# Substitutions in an antibody Fv against a gammaproteobacterial regulator

The target was a regulator protein from Gammaproteobacteria, and the sequence used may represent only one domain of it.

Target sequence: MKNDIGQRLREERERLGLSQVAMSDIGGVKKLTQLRYEKGDSFPDAAYLSALSRFGLDVQYVVLGIHSPENL

Starting Fv: VH: QVQLVQSGAEVKKPGASVKVSCKASGYTVLKDHISWVRQAPGQGIEWMGWIILDNGETNYAQKVQGRVTMTTDRSTSTAYMDLRSLRSDDTAVYYCARLNDRPSPSSGSEYYEAVWGQGTTVTVSS VL: DVVMTQSPLSLPVTLGQPASISCRSSQSLVFDDGFTQLNWFQQRPGQSPRRLIYKVSNRDSGVPDRFSGSGSGTDFTLKISRVEAEDVGFYYCMQYQDFTATFGGGTKVEIK

Modelled complex:
């Protein structure tokens, strides 16, 4: 349960093909912070999520476990 | 389920431009990278870049940077690739594709199947 | 960019016999956490490519179990345990790191 956000964040990092260092750089945090996010020990803030969303992170999926709506 | 349907074949002269369209039909995820690749006759696959349908963010391959512009039309779920200053070695089949997809919304699957358009043949000859 | 080198370029094979395709990268594809984005694609004559294997060794839905992937670091292998007529075509490895894709040069599998 407490790893649900962290696990989904890791899933999205892997989908985007990013290392933990690369994703942390985009999100404006240190690698150690990125590791803690993925373990569920702390959680990304809005600035982090906004920065990653510009490059394809599905914020709704990370936070809620529900993929963003598709526009047909 | 998800289909990428591309515009038809083009014949162009050197120095011209070509614009290929790629319409996502059925079902698409706006945050995904839509990549463009090309395959010259009898050769391998060359990646040209990607665009995000939602916000138009792009990343171009170095070899084509300066000659390519990728755009989107969100209202029609369509991506475009515009290649300028065509040369004979731009003759190829051009594909749009989702090369790395997001996990399925149901259960623990981390991936959708990769989706490729049907290809668009562009021939550049004098 | 990461360079992907495939061998062999052409692989004539007898029906029912195994086939093995090598893919080598110019740098390690293994991230600090062990993650590797290395995929294999099949392109049958006259068709668009389709993915066979993702993340080194995972078969996509609907891919026969005669296809398997393996490898780590810089060396990766696609194996077909028993080649069938429908396996004729080109095979490509692909890596995806830092928002860029790089394909190998391809391997033509054909029945001899």
């Amino acid at each position: 349960m407490k790893n649900d956000i962290g696990q989904r964040l890791r899933e999205e990092r892997e989908r985007l093909g990013l290392s933990q260092v690369a994703m942390s750089d985009i999100g404006g945090v240190k690698k150690l912070t990125q590791l803690r996010y993925e373990k569920g020990d702390s959680f990304p803030d809005a600035a982090y999520l906004s920065a990653l969303s510009r490059f394809g992170l599905d914020v709704q999926y990370v936070v809620l476990g529900i993929h963003s709506p598709e526009n047909l | 389920q998800v289909q990428l349907v591309q515009s038809g074949a083009e014949v162009k002269k050197p120095g011209a431009s070509v614009k290929v369209s790629c319409k996502a039909s059925g079902y698409t995820v706006l945050k995904d990278h839509i990549s463009w690749v090309r395959q010259a006759p009898g050769q391998g696959i060359e990646w040209m870049g990607w665009i995000i349908l939602d916000n138009g963010e792009t990343n171009y391959a170095q070899k084509v940077q300066g000659r390519v512009t990728m755009t989107t039309d969100r209202s029609t779920s369509t991506a475009y690739m515009d290649l300028r200053s065509l040369r004979s070695d731009d003759t190829a089949v051009y594909y749009c594709a989702r090369l790395n997809d997001r996990p399925s919304p149901s259960s623990g699957s981390e991936y959708y199947e990769a989706v490729w358009g049907q290809g668009t043949t562009v021939t550049v000859s004098s | 960019d990461v360079v992907m080198t495939q061998s062999p370029l052409s692989l004539p094979v007898t029906l029912g016999q195994p086939a093995s395709i090598s893919c080598r990268s110019s740098q390690s594809l293994v991230f600090d956490d062990g993650f590797t984005q290395l995929n294999w694609f099949q392109q049958r004559p006259g068709q668009s490519p389709r993915r066979l294997i993702y993340k080194v060794s995972n078969r996509d839905s609907g891919v026969p179990d005669r296809f398997s992937g393996s490898g780590s670091g810089t060396d990766f292998t696609l194996k077909i345990s028993r080649v069938e007529a429908e396996d004729v075509g080109f095979y490509y490895c692909m890596q995806y790191q830092d928002f860029t894709a790089t394909f190998g040069g391809g391997t033509k599998v054909e029945i001899k």

Residues are numbered sequentially along each chain, not by an antibody scheme. Binder residues carry a VH or VL label, and unlabelled residues belong to the target.

The site centred on the charged helical stretch from R10 to L16 and the turn from G17 to S19. It extended to K31, to the patch around R54 and F55, and to the C-terminal tail. Every structure here, and every gain, loss or tie, was a computational estimate rather than a measurement. Each mutant was built on the best design up to that point, called the baseline, and compared with it.

## CDR-H1 and the neighbouring loops

The first mutant combined VH K31L/VL F35W. VH K31 had hydrogen-bonded to S53 and rested against G56, while VL F35 lay against E14. Binding after these substitutions was predicted to be weaker, and both were dropped. The mutant could not be placed on the target with confidence, so its contacts were unknown and neither substitution could be singled out.

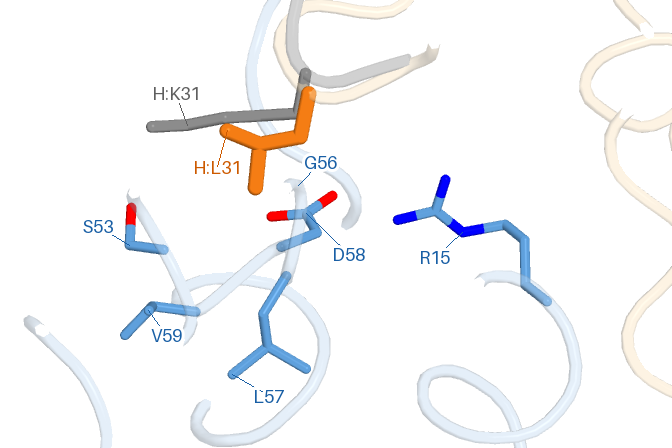
VH K31L, overlaid on the baseline pose near S53, G56 and D58, with the old side chain gray, the new one orange and target residues blue. In every panel, a dashed line is a polar contact in that particular model; only those that persist from model to model count as bonds in the text.

VH S104R changed a CDR-H3 serine that had no stable contact with the target. Following this substitution, the modelled complex showed improved binding, and the mutant became the baseline. The arginine found no consistent partner either. VH S77 gained a hydrogen bond to N71 and VL Q37 lost one to the E14 backbone, but these shifts did not clearly explain the gain.

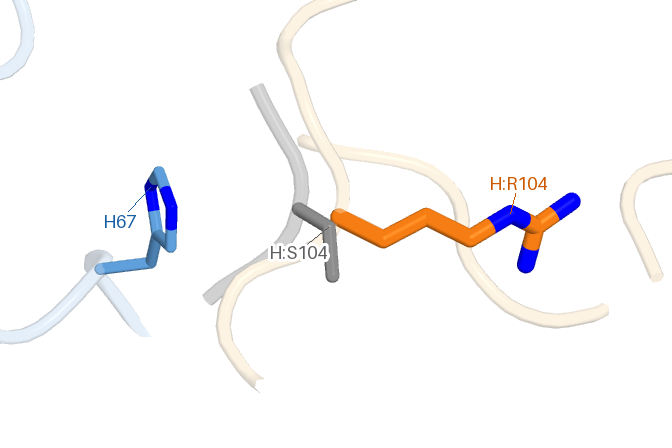
VH S104R, shown with target H67.

VH K31R replaced a lysine that now touched only G56. The predicted interaction was essentially undisturbed, so the lysine stayed. The arginine reached both G56 and D58, and VL D32 gained contacts at S19 and Q20, while the bond from VH S77 to N71 disappeared. One long, positive side chain apparently served about as well as the other.

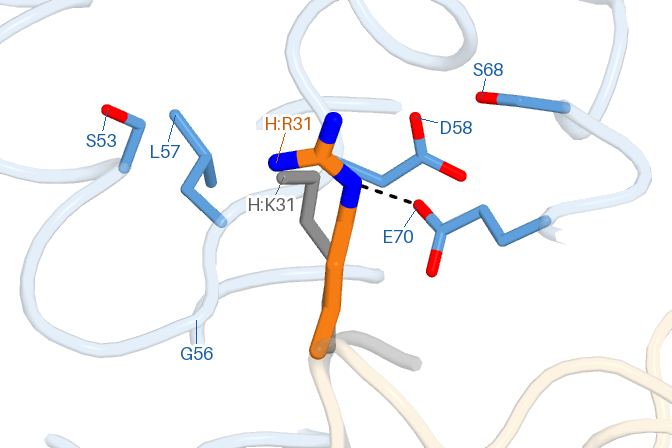
VH K31R, shown with S53, G56, L57 and D58.

## The VL loops and the turn around G17

VL Y96R altered a CDR-L3 tyrosine that lay against G17. Against the baseline, it was predicted to make a better binder, and it was carried forward. The arginine hydrogen-bonded to the R15 backbone, and VL D32 settled against S19 and Q20, bonding to the backbone of the latter. Carbonyls at the end of a helix often lack partners, which may explain why a long hydrogen-bond donor suited this spot.

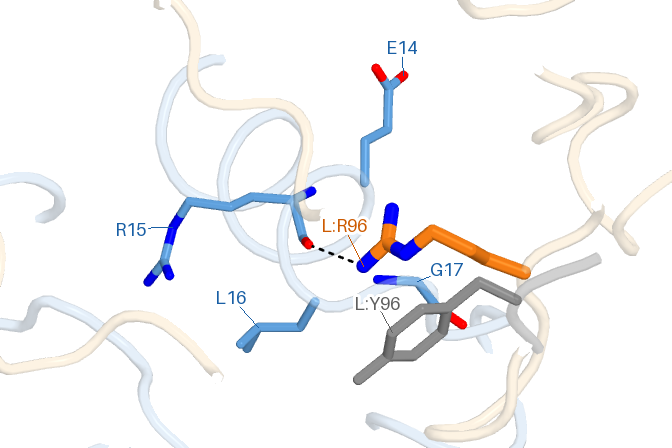
VL Y96R, shown with E14, R15, L16 and G17.

VL D33S removed a CDR-L1 carboxylate that formed salt bridges with R10 and R13 and touched Q20, while also sitting near the like-charged E14 and E38. With serine in place, the modelled Fv plausibly bound far worse, and the aspartate was retained. The serine kept only a hydrogen bond to R13, and new VH contacts with the tail did not compensate. Pairing with the arginines probably outweighed any repulsion from the glutamates.

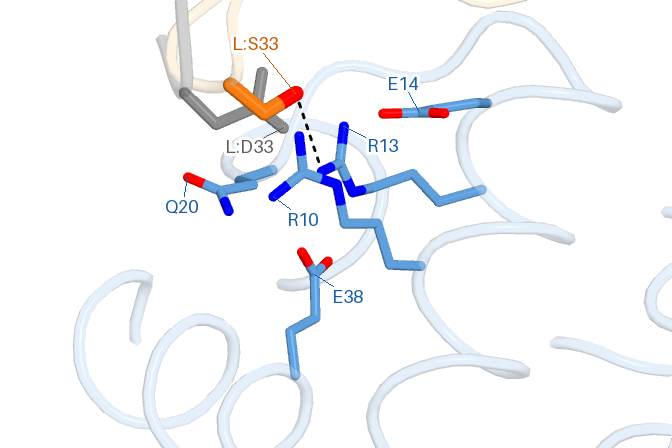
VL D33S, shown with R10, R13, E14, Q20 and E38.

The next mutant was VH P103L/VL D32A. The proline had rested on E11, while the aspartate had touched S19, hydrogen-bonded to the Q20 and V21 backbone and formed a salt bridge with K31. When evaluated, the pair hurt predicted binding and was set aside. The leucine held no lasting contact, and the alanine merely grazed K31. Losing the aspartate's polar network was a likely cost, although the proline may also have mattered.

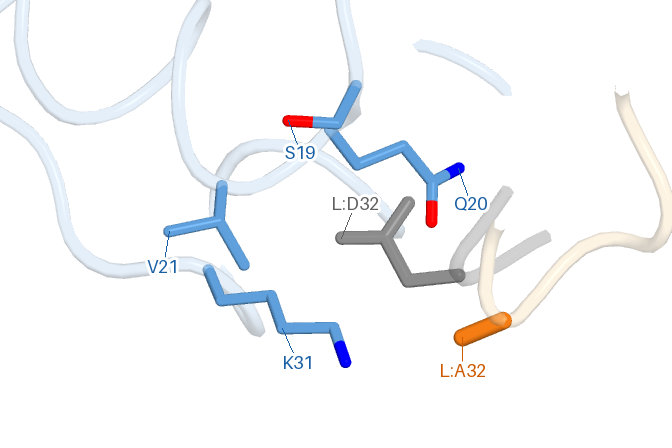
VL D32A, shown with S19, Q20, V21 and K31.

## CDR-H3 beside the charged helix

VH P105Y replaced a proline with no regular target partner. Computed binding after this substitution was stronger, and the mutant became the baseline. The tyrosine also stayed out of stable contact, but its neighbour VH R104 gained a backbone hydrogen bond to E14 while approaching the like-charged R10. VL K55 also lay more closely against E14. The benefit may have been indirect, through the shape of the loop.

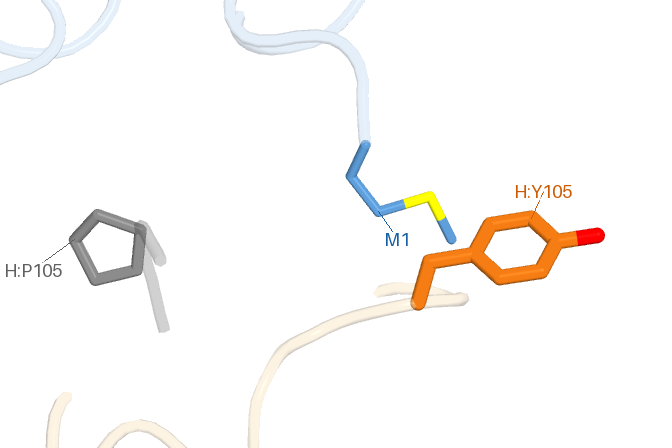
VH P105Y, with the earlier binder overlaid on the new pose and target M1 drawn.

VH Y105M exchanged that non-contacting ring for a flexible side chain. Following the exchange, the complex showed impaired binding in the prediction, so the tyrosine stayed. The methionine found no partner, VH N100 and VH D101 lost their contacts with R15, and VH P103 left E11. This suggested that the ring helped to position the rest of the loop.

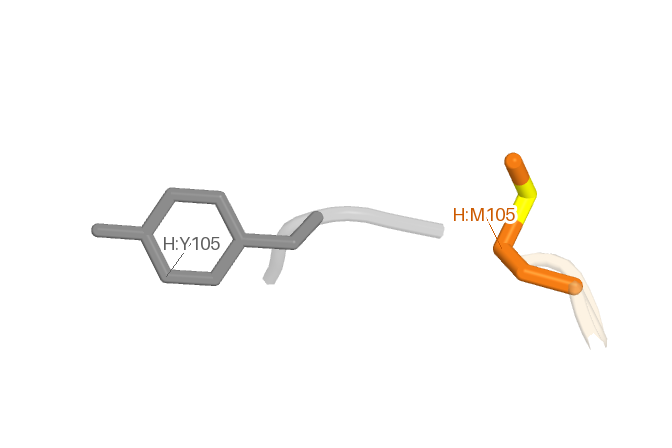
VH Y105M, with the earlier binder overlaid on the new pose and no target residue near enough to draw.

VH Y105W put a larger ring in place of the same tyrosine. The modelled interaction was about as strong as before, and the baseline was unchanged. The tryptophan lay against R10 and E11 and hydrogen-bonded to E11, but VH R104 lost its backbone bond to E14. These effects may have cancelled. Both aromatic residues fared better here than methionine, whether or not they touched the target.

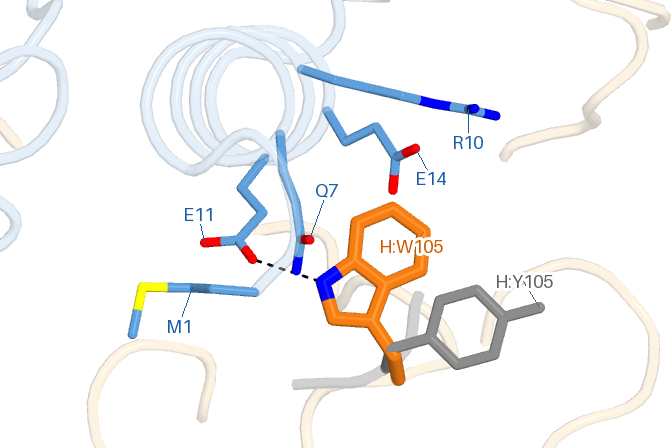
VH Y105W, shown with Q7, R10, E11 and E14.

VH S106D/VL F35H changed a serine without a stable contact and the phenylalanine against E14. Relative to the baseline, the pair was predicted to give a better binder, and both were kept. The aspartate made no persistent contact, and the histidine stayed against E14. VL D33 was no longer close to E38, while VH D101 lost a backbone bond to R15. A polar ring might suit a glutamate neighbour better, but neither substitution was tested alone.

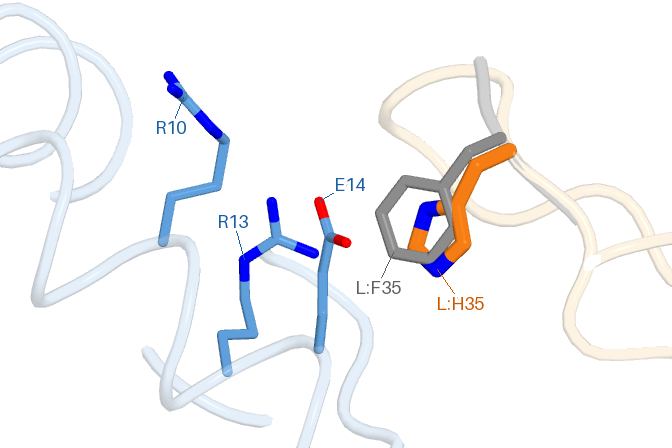
VL F35H, shown with R10, R13 and E14.

VH R102Y replaced an arginine that by then only brushed E14. With tyrosine there, the prediction was for far poorer binding, and the mutant was discarded. The new ring did not engage the target. VH Y105 reached Y61, but VH R104 lost both its backbone hydrogen bond and the salt bridge it had by then formed with E14. VH R102 probably supported the loop's arrangement more than its own contact suggested.

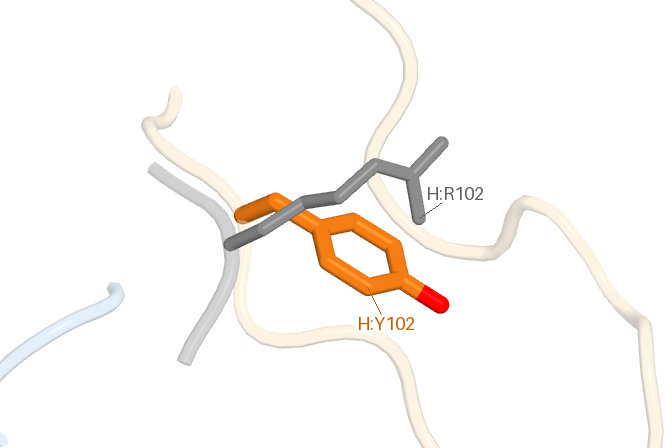
VH R102Y, with no target residue near enough to draw.

## The VH loops around R15, D58 and the tail

VH T28S trimmed a CDR-H1 threonine that lightly touched P69. On evaluation it neither clearly helped nor hurt computed binding, and it was not adopted. The serine skimmed H67, S68 and E70, VH Y27 met H67, and VL H35 lost contact with E14. This edge of the interface seemed to depend little on the methyl group.

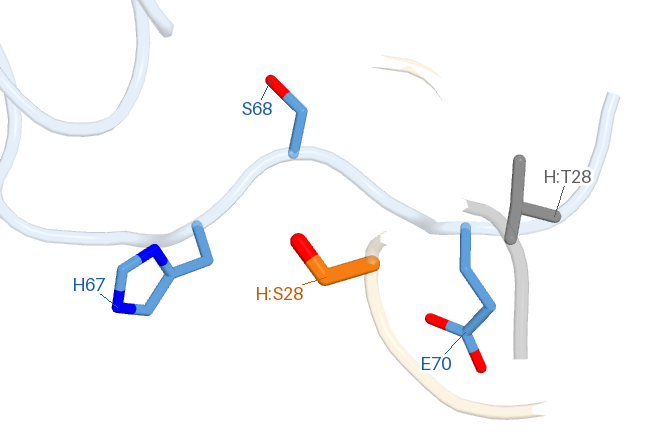
VH T28S, with the earlier binder overlaid on the new pose near H67, S68 and E70.

VH Y111D replaced a CDR-H3 tyrosine that lay against H67. Predicted binding after the substitution was much weaker, so the tyrosine stayed. The aspartate scarcely reached H67, and a new contact between VH T28 and E70 did not make up for it. The ring probably supplied a surface that a short, charged side chain could not.

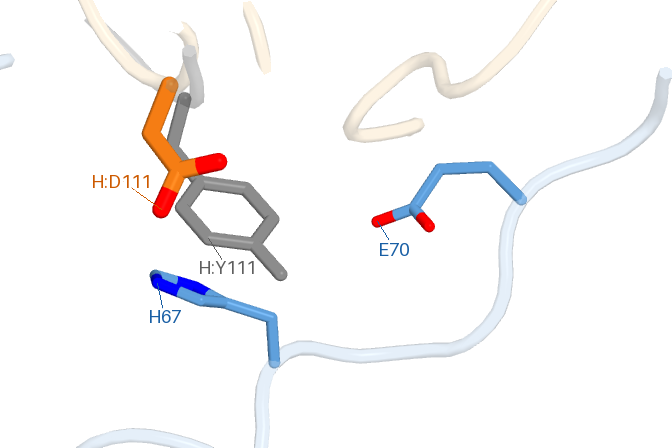
VH Y111D, shown with H67 and E70.

VH K31L was then tried alone, on a baseline where the lysine rested against D58. Following it, the modelled complex showed severely impaired binding, and the lysine was kept. The leucine had no stable partner and the pose shifted. VH E57 lost its close contact with R54, VL H35 left E14, and VL R96 lost its bond to the R15 backbone. Given the earlier tolerance of arginine, this position appeared to favour a long, positive side chain near D58.

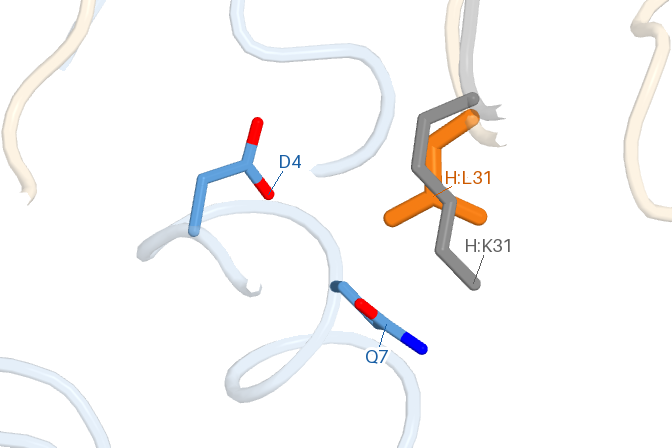
VH K31L, with the earlier binder overlaid on the new pose and target D4 and Q7 drawn.

VH K31R/N100D changed the lysine against D58 and a CDR-H3 asparagine against R15. Due to this pair, the predicted interaction was badly undermined, and neither was kept. The arginine touched G56, and the aspartate formed a salt bridge with R15. However, VH R102 moved against the like-charged R15, and VH R104 lost its hold on E14. VH K31R had been neutral on an earlier baseline, which cast suspicion on VH N100D without isolating it.

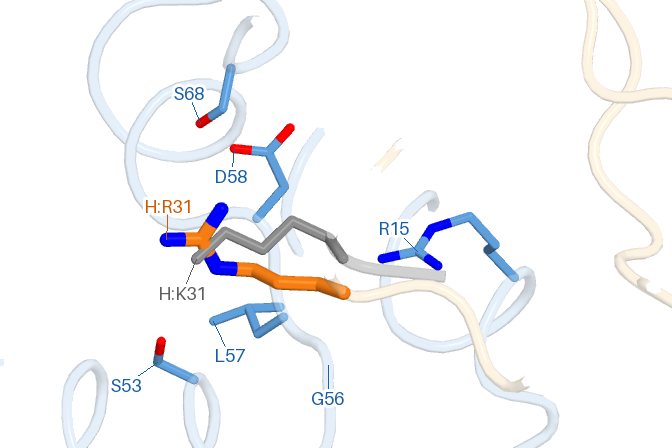
VH K31R, shown with R15, S53, G56 and D58.

VH Y27N replaced a CDR-H1 tyrosine that had no consistent target contact. Against the baseline, it was expected to leave binding roughly unchanged, and it was not carried forward. The asparagine made a backbone hydrogen bond to E70, which perhaps added little because the tail was mobile.

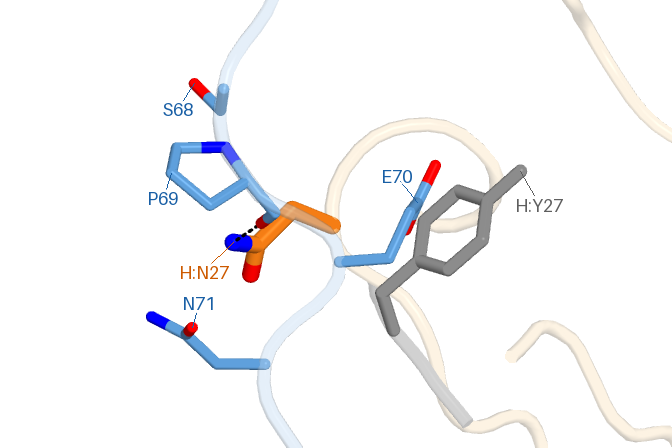
VH Y27N, with the earlier binder overlaid on the new pose near S68, P69, E70 and N71.

## The interface as a whole

The best design carried VH S104R/P105Y/S106D and VL F35H/Y96R. It was predicted to bind far better than the starting Fv, with a confidently modelled interface.

Final Fv: VH: QVQLVQSGAEVKKPGASVKVSCKASGYTVLKDHISWVRQAPGQGIEWMGWIILDNGETNYAQKVQGRVTMTTDRSTSTAYMDLRSLRSDDTAVYYCARLNDRPRYDSGSEYYEAVWGQGTTVTVSS VL: DVVMTQSPLSLPVTLGQPASISCRSSQSLVFDDGHTQLNWFQQRPGQSPRRLIYKVSNRDSGVPDRFSGSGSGTDFTLKISRVEAEDVGFYYCMQRQDFTATFGGGTKVEIK

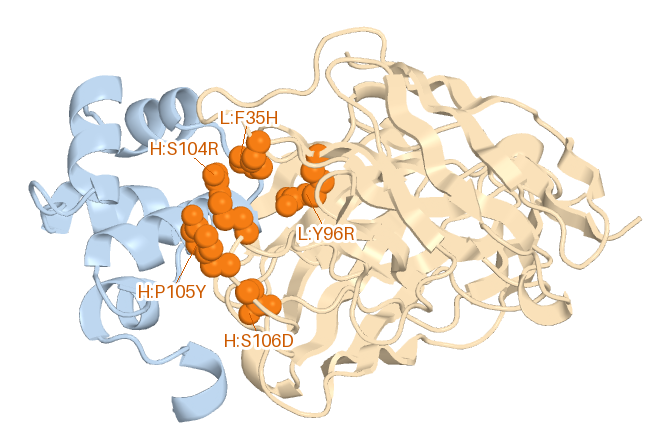
The whole final complex, with the target pale blue, the binder pale orange and side chains that differ from the start as orange spheres.

The predictions favoured charged and polar partners along the helix and turn. These included an aspartate at VL 33 facing R13, an arginine at VL 96 bonding to the R15 and L16 backbone, and an arginine at VH 104, which came to pair with E14 alongside VL K55. An aspartate at VL 32 also appeared useful against Q20, V21 and K31. On the VH side, they favoured a long, positive residue at VH 31, tyrosine at VH 111 against H67, arginine at VH 102 and an aromatic residue at VH 105. VH S106D and VL F35H were supported only as a pair.

Several contacts persisted but were never tested by substitution. VH D32 paired with R15 and VH E57 with R54, VH H33, VH I52 and VL F99 covered the hydrophobic L16, L18, I26 and F55, and VL F31 and VL D98 held the turn.

The predictions argued against removing the charge at VH 31 or VL 33, replacing the ring at VH 111 with a short acid, or disturbing the way CDR-H3 met E14 and R15. They gave little reason to pursue the tail through VH 27 or VH 28, and a new salt bridge or hydrogen bond did not improve predicted binding in mutants that also lost the bond from VH R104 to E14.